# Side-chain swaps in a nanobody designed against a HigB family toxin

The starting design was a nanobody (VHH) modelled against a largely helical face of a HigB family toxin, from a bacterial type II toxin-antitoxin system.

Target sequence: MRVIAVSTLRSFWDRYPDAEQPLKAWLVEATSASWTQPADIKAQYRNASVLKNRRVVFNIKGNDYRLIVAIAYKLQIVYVKFVGTHKEYDAVDAETVEMA

Starting nanobody: QVQLQESGGGLVQPGGSLRLSCAASGFTFEIFMDSWVRQAPGEGREWVSVIILVFDLLYYVDSVKGRFTIARDNVKNTLYLLMDSLKSDDTAVYYCAKSVQLDTGRLVVYWGQGTQVTVSS

This is the structural model for those sequences.
């Protein structure tokens, strides 16, 4: 999958250094993956939440961080929509949040 | 025809060193991601070290940080994994894997045949 934008992830782990390694691990997996349907993601990330509007919520570093993406399966693109602490995640609508 | 040829595996004592090589030929597309992946018996595949070339990012799995070094030689078109301070837990088949973007825009991963690394006293 092509991931857009990685700069959002870099900015986040610059503020939360313990997120760097888990987010890099996720980025390696996503970059090398060819997810064609939500089931492919659930097979690889059983704790991921599949939402409406082709959105997926990943747990990063256990319960510490949340990553929300929107996936264009036909284009093989993953759009980063949100990365934050679980507290920050509780304050957003995962189905509608947009990258600033 | 794309070919990946791994070499440099073998039997080594704990604390020993090895250098794995992955010679690439037949690539007509730019390499997007260069990687070493290992698989121990009865285990899943694990990303050991990765260069995500398009993002200029290096990744090492935590268990090898400070012991393993990934390097590219663009002149020889060869990817290396320098392994120091080897432990029994490093015993696995090591694969190189290269991701390219085809002119159709699709991402394809090419895999080598693997080289066995065995760390045993």
């Amino acid at each position: 999958m092509r991931v857009i934008a990685v700069s959002t992830l870099r900015s986040f782990w610059d503020r939360y250094p313990d997120a760097e390694q888990p987010l890099k691990a996720w980025l390696v997996e996503a970059t090398s993956a060819s997810w064609t349907q939500p089931a492919d993601i659930k097979a690889q990330y059983r704790n991921a939440s599949v939402l409406k509007n082709r959105r997926v919520v990943f747990n990063i570093k256990g319960n510490d961080y949340r990553l929300i993406v929107a996936i264009a399966y036909k284009l093989q693109i993953v759009y980063v929509k949100f990365v934050g602490t679980h507290k920050e995640y509780d304050a957003v609508d995962a189905e509608t949040v947009e990258m600033a | 025809q794309v070919q990946l040829q791994e070499s440099g595996g073998g039997l080594v004592q704990p604390g020993g060193s090895l250098r794995l090589s992955c010679a690439a030929s037949g690539f007509t597309f730019e390499i997007f991601m260069d990687s070493w992946v290992r698989q121990a018996p009865g285990e899943g595949r694990e990303w050991v070290s990765v260069i995500i070339l398009v993002f200029d990012l290096l990744y090492y799995v935590d268990s090898v940080k400070g012991r393993f070094t990934i390097a590219r030689d663009n002149v020889k078109n060869t990817l290396y994994l320098l392994m120091d301070s080897l432990k029994s837990d490093d015993t696995a088949v090591y694969y190189c894997a290269k991701s390219v973007q085809l002119d159709t825009g699709r991402l394809v991963v090419y895999w080598g045949q693997g080289t066995q690394v065995t760390v045993s006293s």

With each chain numbered sequentially rather than by an antibody scheme, the site centered on the target helix running through Gln21 to Ser32. The nanobody's CDR2 laid Val50, Ile52, Phe55, Leu57 and Tyr59 along this helix and reached target Val6, Arg10 and Trp13. In CDR1, Phe32 and Met33 met target Thr31. From the framework, Trp47 rested on target Val28 and Ser32 and hydrogen-bonded to Glu29, while Tyr60, Asp62 and Lys65 bonded to target Gln21.

All structures and binding effects here were computed, and none was measured experimentally. Each candidate was compared with the template, meaning the best design up to that point.

## Ser99Arg

Ser99 in CDR3, which had no steady contact with the target, was replaced by arginine. The swap was predicted to strengthen binding, and this candidate became the template. Arg99 lay against target Ser32 and hydrogen-bonded to Ser34 and the backbone of Thr31. Its length probably let it reach polar groups at the end of the helix that serine could not.

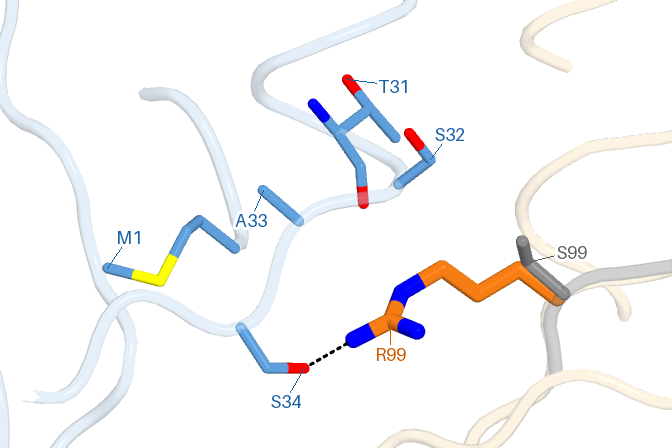
Ser99Arg is shown with the old side chain in gray, the new one in orange, and target residues including Thr31, Ser32 and Ser34 in blue. Dashes in these pictures mark polar contacts in a single prediction; the text follows the consensus of the predictions, so the two can differ.

## Arg99Tyr

Tyrosine then took the place of the arginine that engaged target Thr31, Ser32 and Ser34. The result was a large predicted loss. The nanobody could not be placed reliably on the toxin, perhaps because a rigid ring cannot follow the path of a flexible arginine.

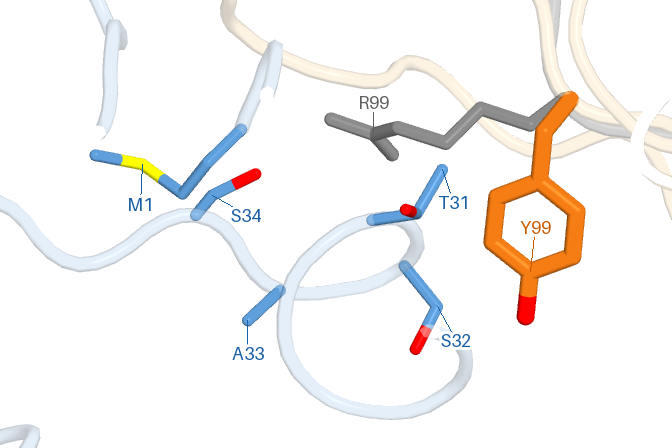
Arg99Tyr is overlaid on the template's pose near target Thr31, Ser32 and Ser34.

## Arg99Asp

Aspartate reversed the charge of the same arginine beside target Thr31, Ser32 and Ser34. This was computed to be strongly unfavorable, and no dependable complex emerged. A short acid would plausibly be repelled by the backbone oxygens exposed at the helix end.

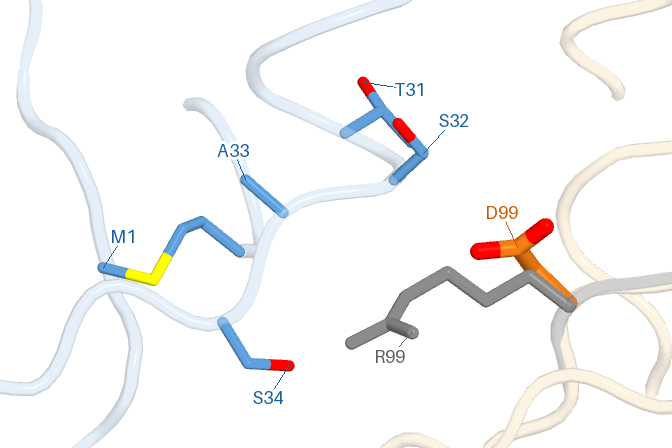
Arg99Asp is superimposed on the template's pose beside target Thr31, Ser32 and Ser34.

## Leu58Asp

In CDR2, Leu58 bonded to target Lys24 through its backbone and was changed to aspartate. Predicted binding was essentially unchanged, so the template stood. The bond to Lys24 survived, although one from the nanobody's Asp56 backbone to target Arg10 was lost. A contact made by the main chain probably depends little on the side chain.

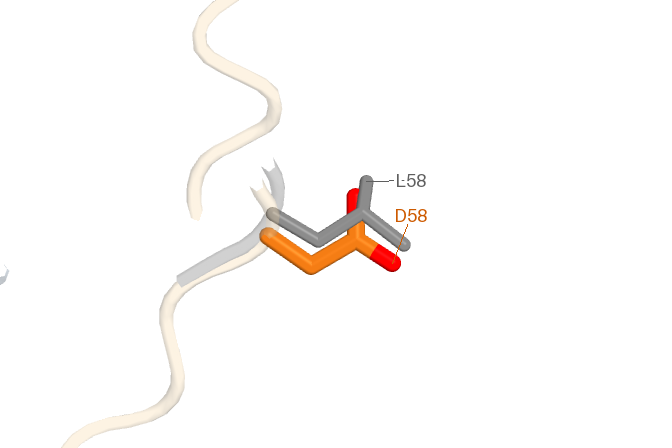
Leu58Asp is shown with no target residue close enough to be drawn.

## Asp56Ala

Alanine replaced Asp56, the CDR2 residue whose backbone bonded to target Arg10. The predicted effect was neutral, and the swap was not kept. Ala56 only grazed Arg10, which suggested that neither the bond nor the negative charge was essential.

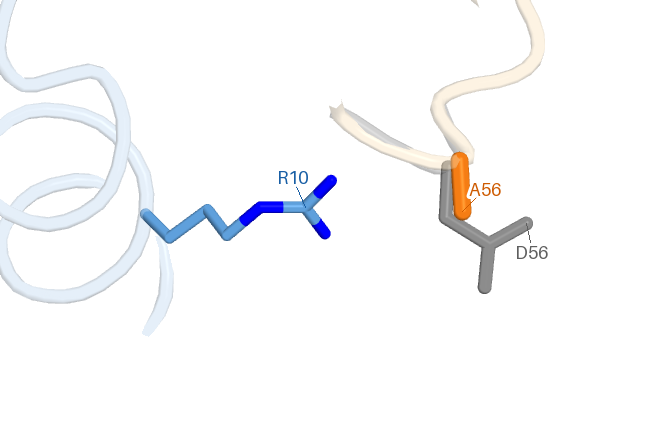
Asp56Ala appears beside target Arg10.

## Leu57Tyr

Leu57 of CDR2, nestled among target Arg10, Trp13 and Lys24, was exchanged for tyrosine. The swap was predicted to weaken binding greatly. With no trustworthy arrangement of the complex to inspect, the cause remained uncertain, but the larger ring may not have fitted between these target side chains.

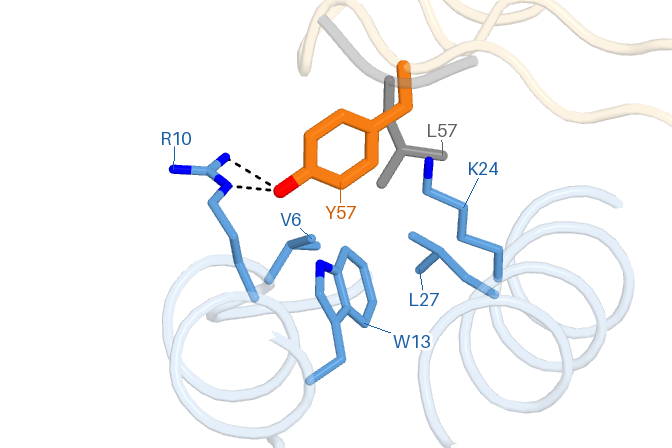
Leu57Tyr is drawn among target Val6, Arg10, Trp13, Lys24 and Leu27.

## Tyr59Asp

Tyr59 in CDR2 lay across target Gln21, Lys24, Ala25 and Val28. Changing it to aspartate brought a large predicted loss and left the binding position unresolved. A small charged group was probably a poor cover for the nonpolar patch around Ala25 and Val28.

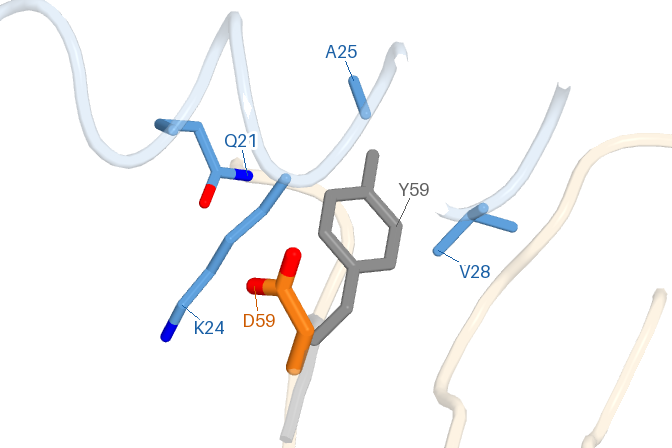
Tyr59Asp is laid onto the template's pose with target Gln21, Lys24, Ala25 and Val28.

## Tyr59Phe

Phenylalanine removed only the hydroxyl from the same tyrosine on the target helix. The computed effect was negligible, and the template kept tyrosine. Phe59 still covered target Gln21, Lys24, Ala25 and Val28, implying that the ring supplied what mattered.

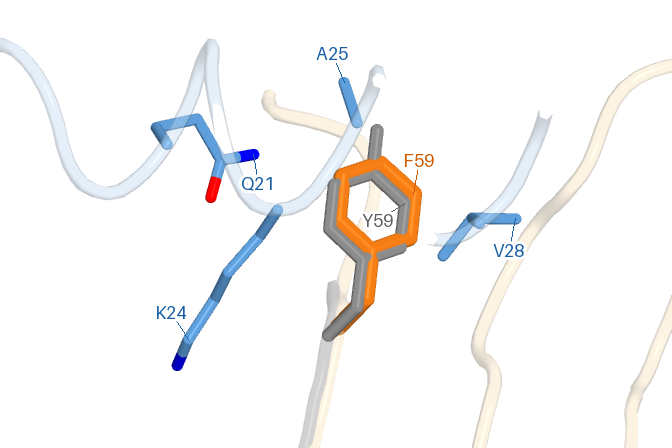
Tyr59Phe is shown against target Gln21, Lys24, Ala25 and Val28.

## Phe32Ile

Phe32 of CDR1, which in the current template leaned on target Arg2, became isoleucine. Binding was predicted to stay about the same, and the swap was set aside. Ile32 merely brushed target Thr31, so the aromatic contact seemed to contribute little.

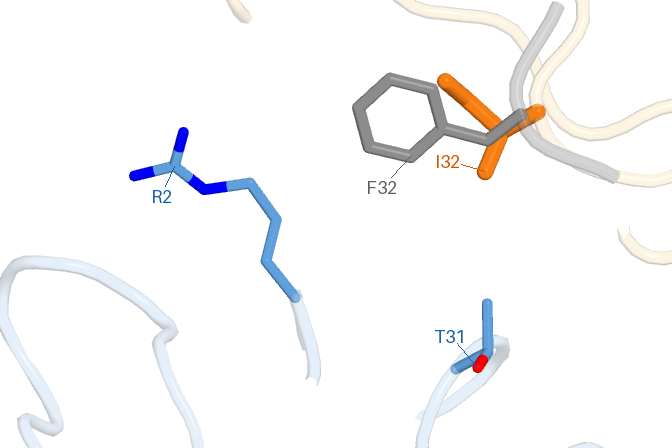
Phe32Ile appears with target Arg2 and Thr31.

## Tyr59Trp

Tryptophan enlarged the ring with which the nanobody's Tyr59 covered target Gln21, Lys24, Ala25 and Val28. The predicted effect was negative. Trp59 touched the same residues, and nanobody Leu107 gained a contact with target Met1, but hydrogen bonds from nanobody Asp56, Lys65 and Arg99 to target Arg10, Gln21 and Thr31, respectively, disappeared. The bulkier ring may have shifted the seating of the whole nanobody.

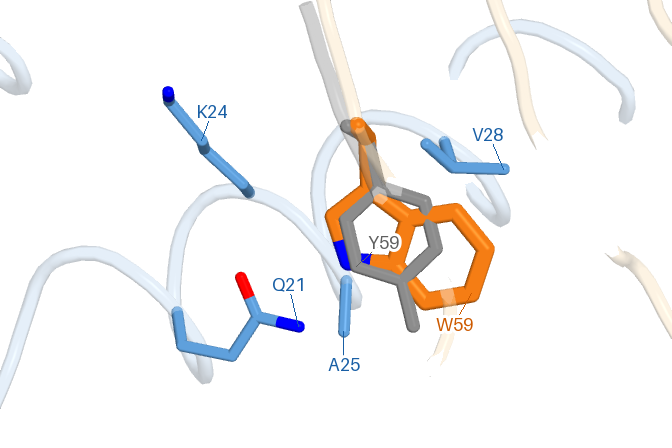
Tyr59Trp is drawn beside target Gln21, Lys24, Ala25 and Val28.

## Arg99Leu

Leucine was substituted for Arg99, the CDR3 partner of target Thr31, Ser32 and Ser34. Binding was predicted to weaken sharply, and the complex could not be modelled with confidence. Lost hydrogen bonds were probably only part of the cause, since the original serine had made no steady contact either. Nonpolar bulk may itself have suited this polar spot poorly.

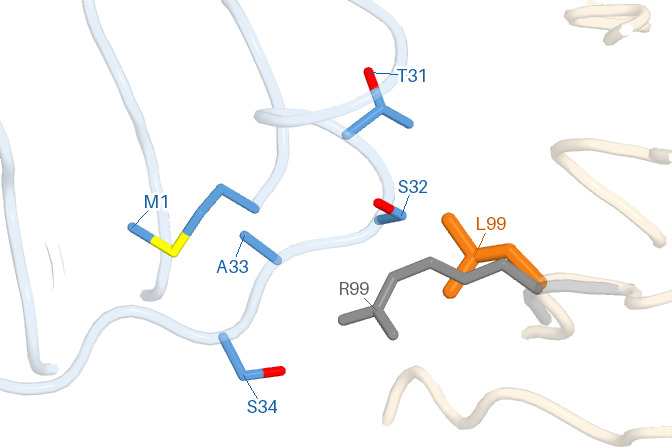
Arg99Leu is overlaid on the template's pose near target Thr31, Ser32 and Ser34.

## Tyr59Gln

Glutamine replaced the nanobody's Tyr59 over target Gln21, Lys24, Ala25 and Val28. This candidate was computed to be highly unfavorable and had no reliable placement. Because glutamine is neutral, the missing ring offered a better explanation than charge alone for both this result and that of aspartate.

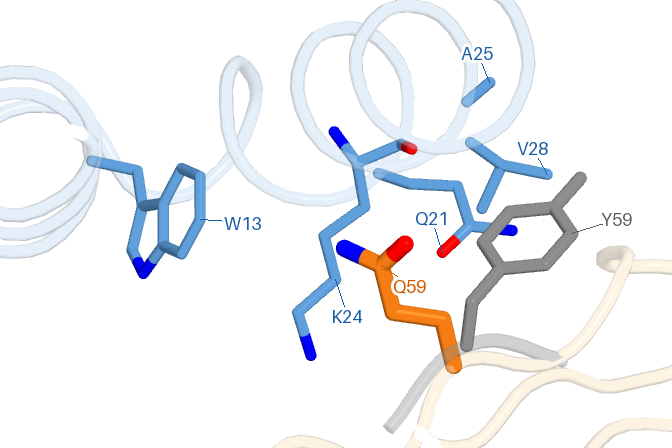
Tyr59Gln is superimposed on the template's pose with target Trp13, Gln21, Lys24, Ala25 and Val28.

## Phe55Ile

Phe55 in CDR2 touched target Val3, Val6 and Leu27, and its backbone bonded to Arg10. Swapping it for isoleucine gave a predicted gain, and the new template carried Ile55 alongside Arg99.

Ile55 retained only the contacts with Val6 and Arg10. Elsewhere, nanobody Phe32 and Ile52 settled onto target Thr31, while Leu57 left target Trp13 and Arg99 lost its bond to the Thr31 backbone. The smaller side chain may have allowed a better overall fit, although these mixed changes did not clearly explain the gain.

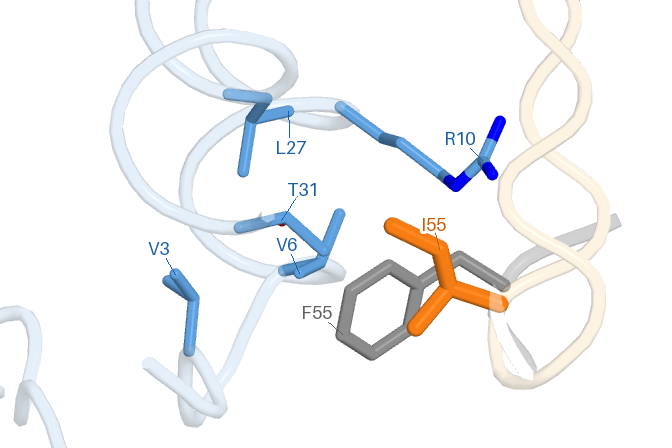
Phe55Ile is shown among target Val3, Val6, Arg10, Leu27 and Thr31.

## Met33Tyr

Met33 of CDR1, then in contact with target Val28, Thr31 and Ser32, was changed to tyrosine. The predicted effect was strongly negative. Tyr33 reached only Ser32, nanobody Phe32 and Ile52 parted from target Thr31 and Val28, respectively, and Trp47 lost its bond to target Glu29. The stiff ring probably pushed its neighbors off a helix that flexible methionine could accommodate.

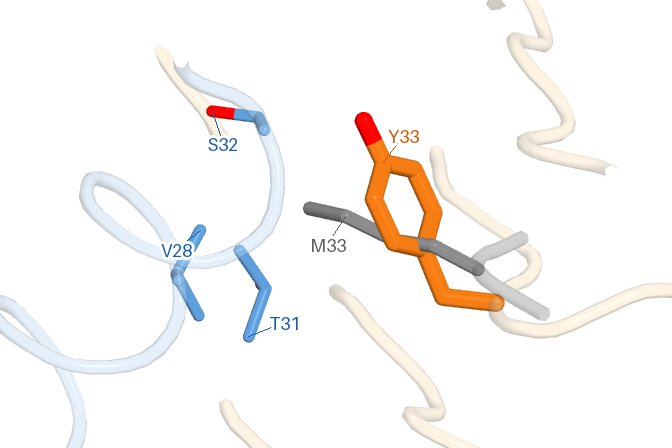
Met33Tyr appears against target Val28, Thr31 and Ser32.

## Val54Tyr

Tyrosine replaced Val54, a CDR2 residue without a consistent target contact. The swap was computed to be favorable and joined the template. Tyr54 rested against target Arg2 and hydrogen-bonded to the backbone of Val3. Its greater reach and polar tip apparently extended the interface along the toxin's N-terminal strand.

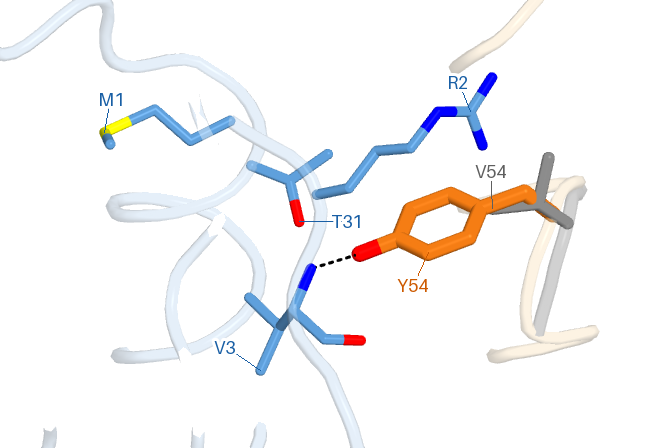
Val54Tyr is drawn with target Met1, Arg2, Val3 and Thr31.

## Glu30Ser

Glu30 in CDR1, which only skimmed target Arg2, was shortened to serine. No appreciable change in binding was predicted, and glutamate stayed. Ser30 made no lasting contact, consistent with a peripheral position where the opposite charges had added little.

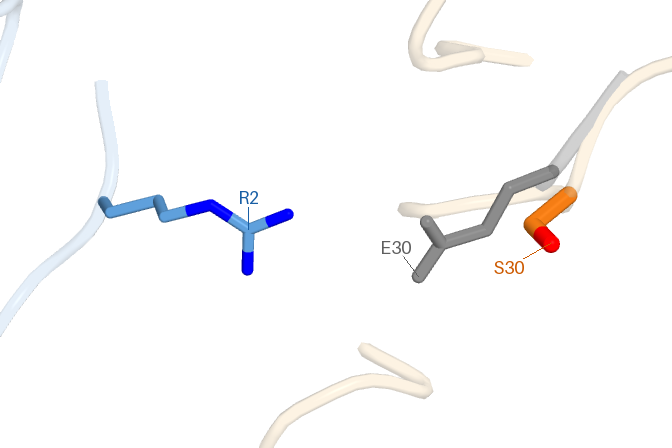
Glu30Ser is shown near target Arg2.

## Ser99Arg, Phe55Ile and Val54Tyr together

The best design of the series combined Ser99Arg, Phe55Ile and Val54Tyr. It had a confidently modelled interface and showed a large predicted gain over the start.

Final nanobody: QVQLQESGGGLVQPGGSLRLSCAASGFTFEIFMDSWVRQAPGEGREWVSVIILYIDLLYYVDSVKGRFTIARDNVKNTLYLLMDSLKSDDTAVYYCAKRVQLDTGRLVVYWGQGTQVTVSS

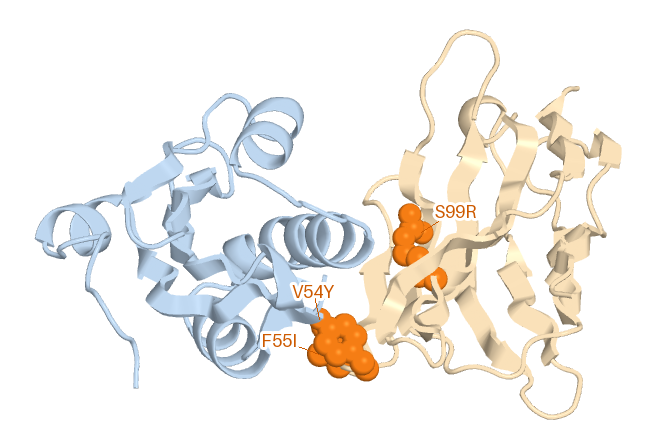
The whole final complex is shown with the target in pale blue, the nanobody in pale orange, and the side chains that differ from the start as orange spheres.

For this target, the predictions favored a nonpolar core over the helix around Val28, supplied by nanobody Trp47, Val50, Ile52 and Tyr59 and flanked by hydrogen bonds to target Arg10, Gln21, Lys24 and Glu29. Within that core only position 59 was varied. It called for a single aromatic ring, with tyrosine and phenylalanine about equal, tryptophan worse, and aspartate or glutamine far worse.

Around the core, the predictions preferred nonaromatic, hydrophobic side chains at nanobody positions 33, 55 and 57, namely methionine, isoleucine and leucine. At the edges they favored reach, with Tyr54 extending to the target's N-terminal strand and Arg99 to the helix end. Arg99 retained only its contact with target Ser32 in the final model, so its advantage could not be assigned firmly to hydrogen bonds.

Nanobody positions 30, 32, 56 and 58 each tolerated the one swap tried. The choices to avoid, according to the predictions, were tyrosine at 33 or 57, a missing or enlarged ring at 59, and acidic, aromatic or bulky nonpolar replacements for Arg99.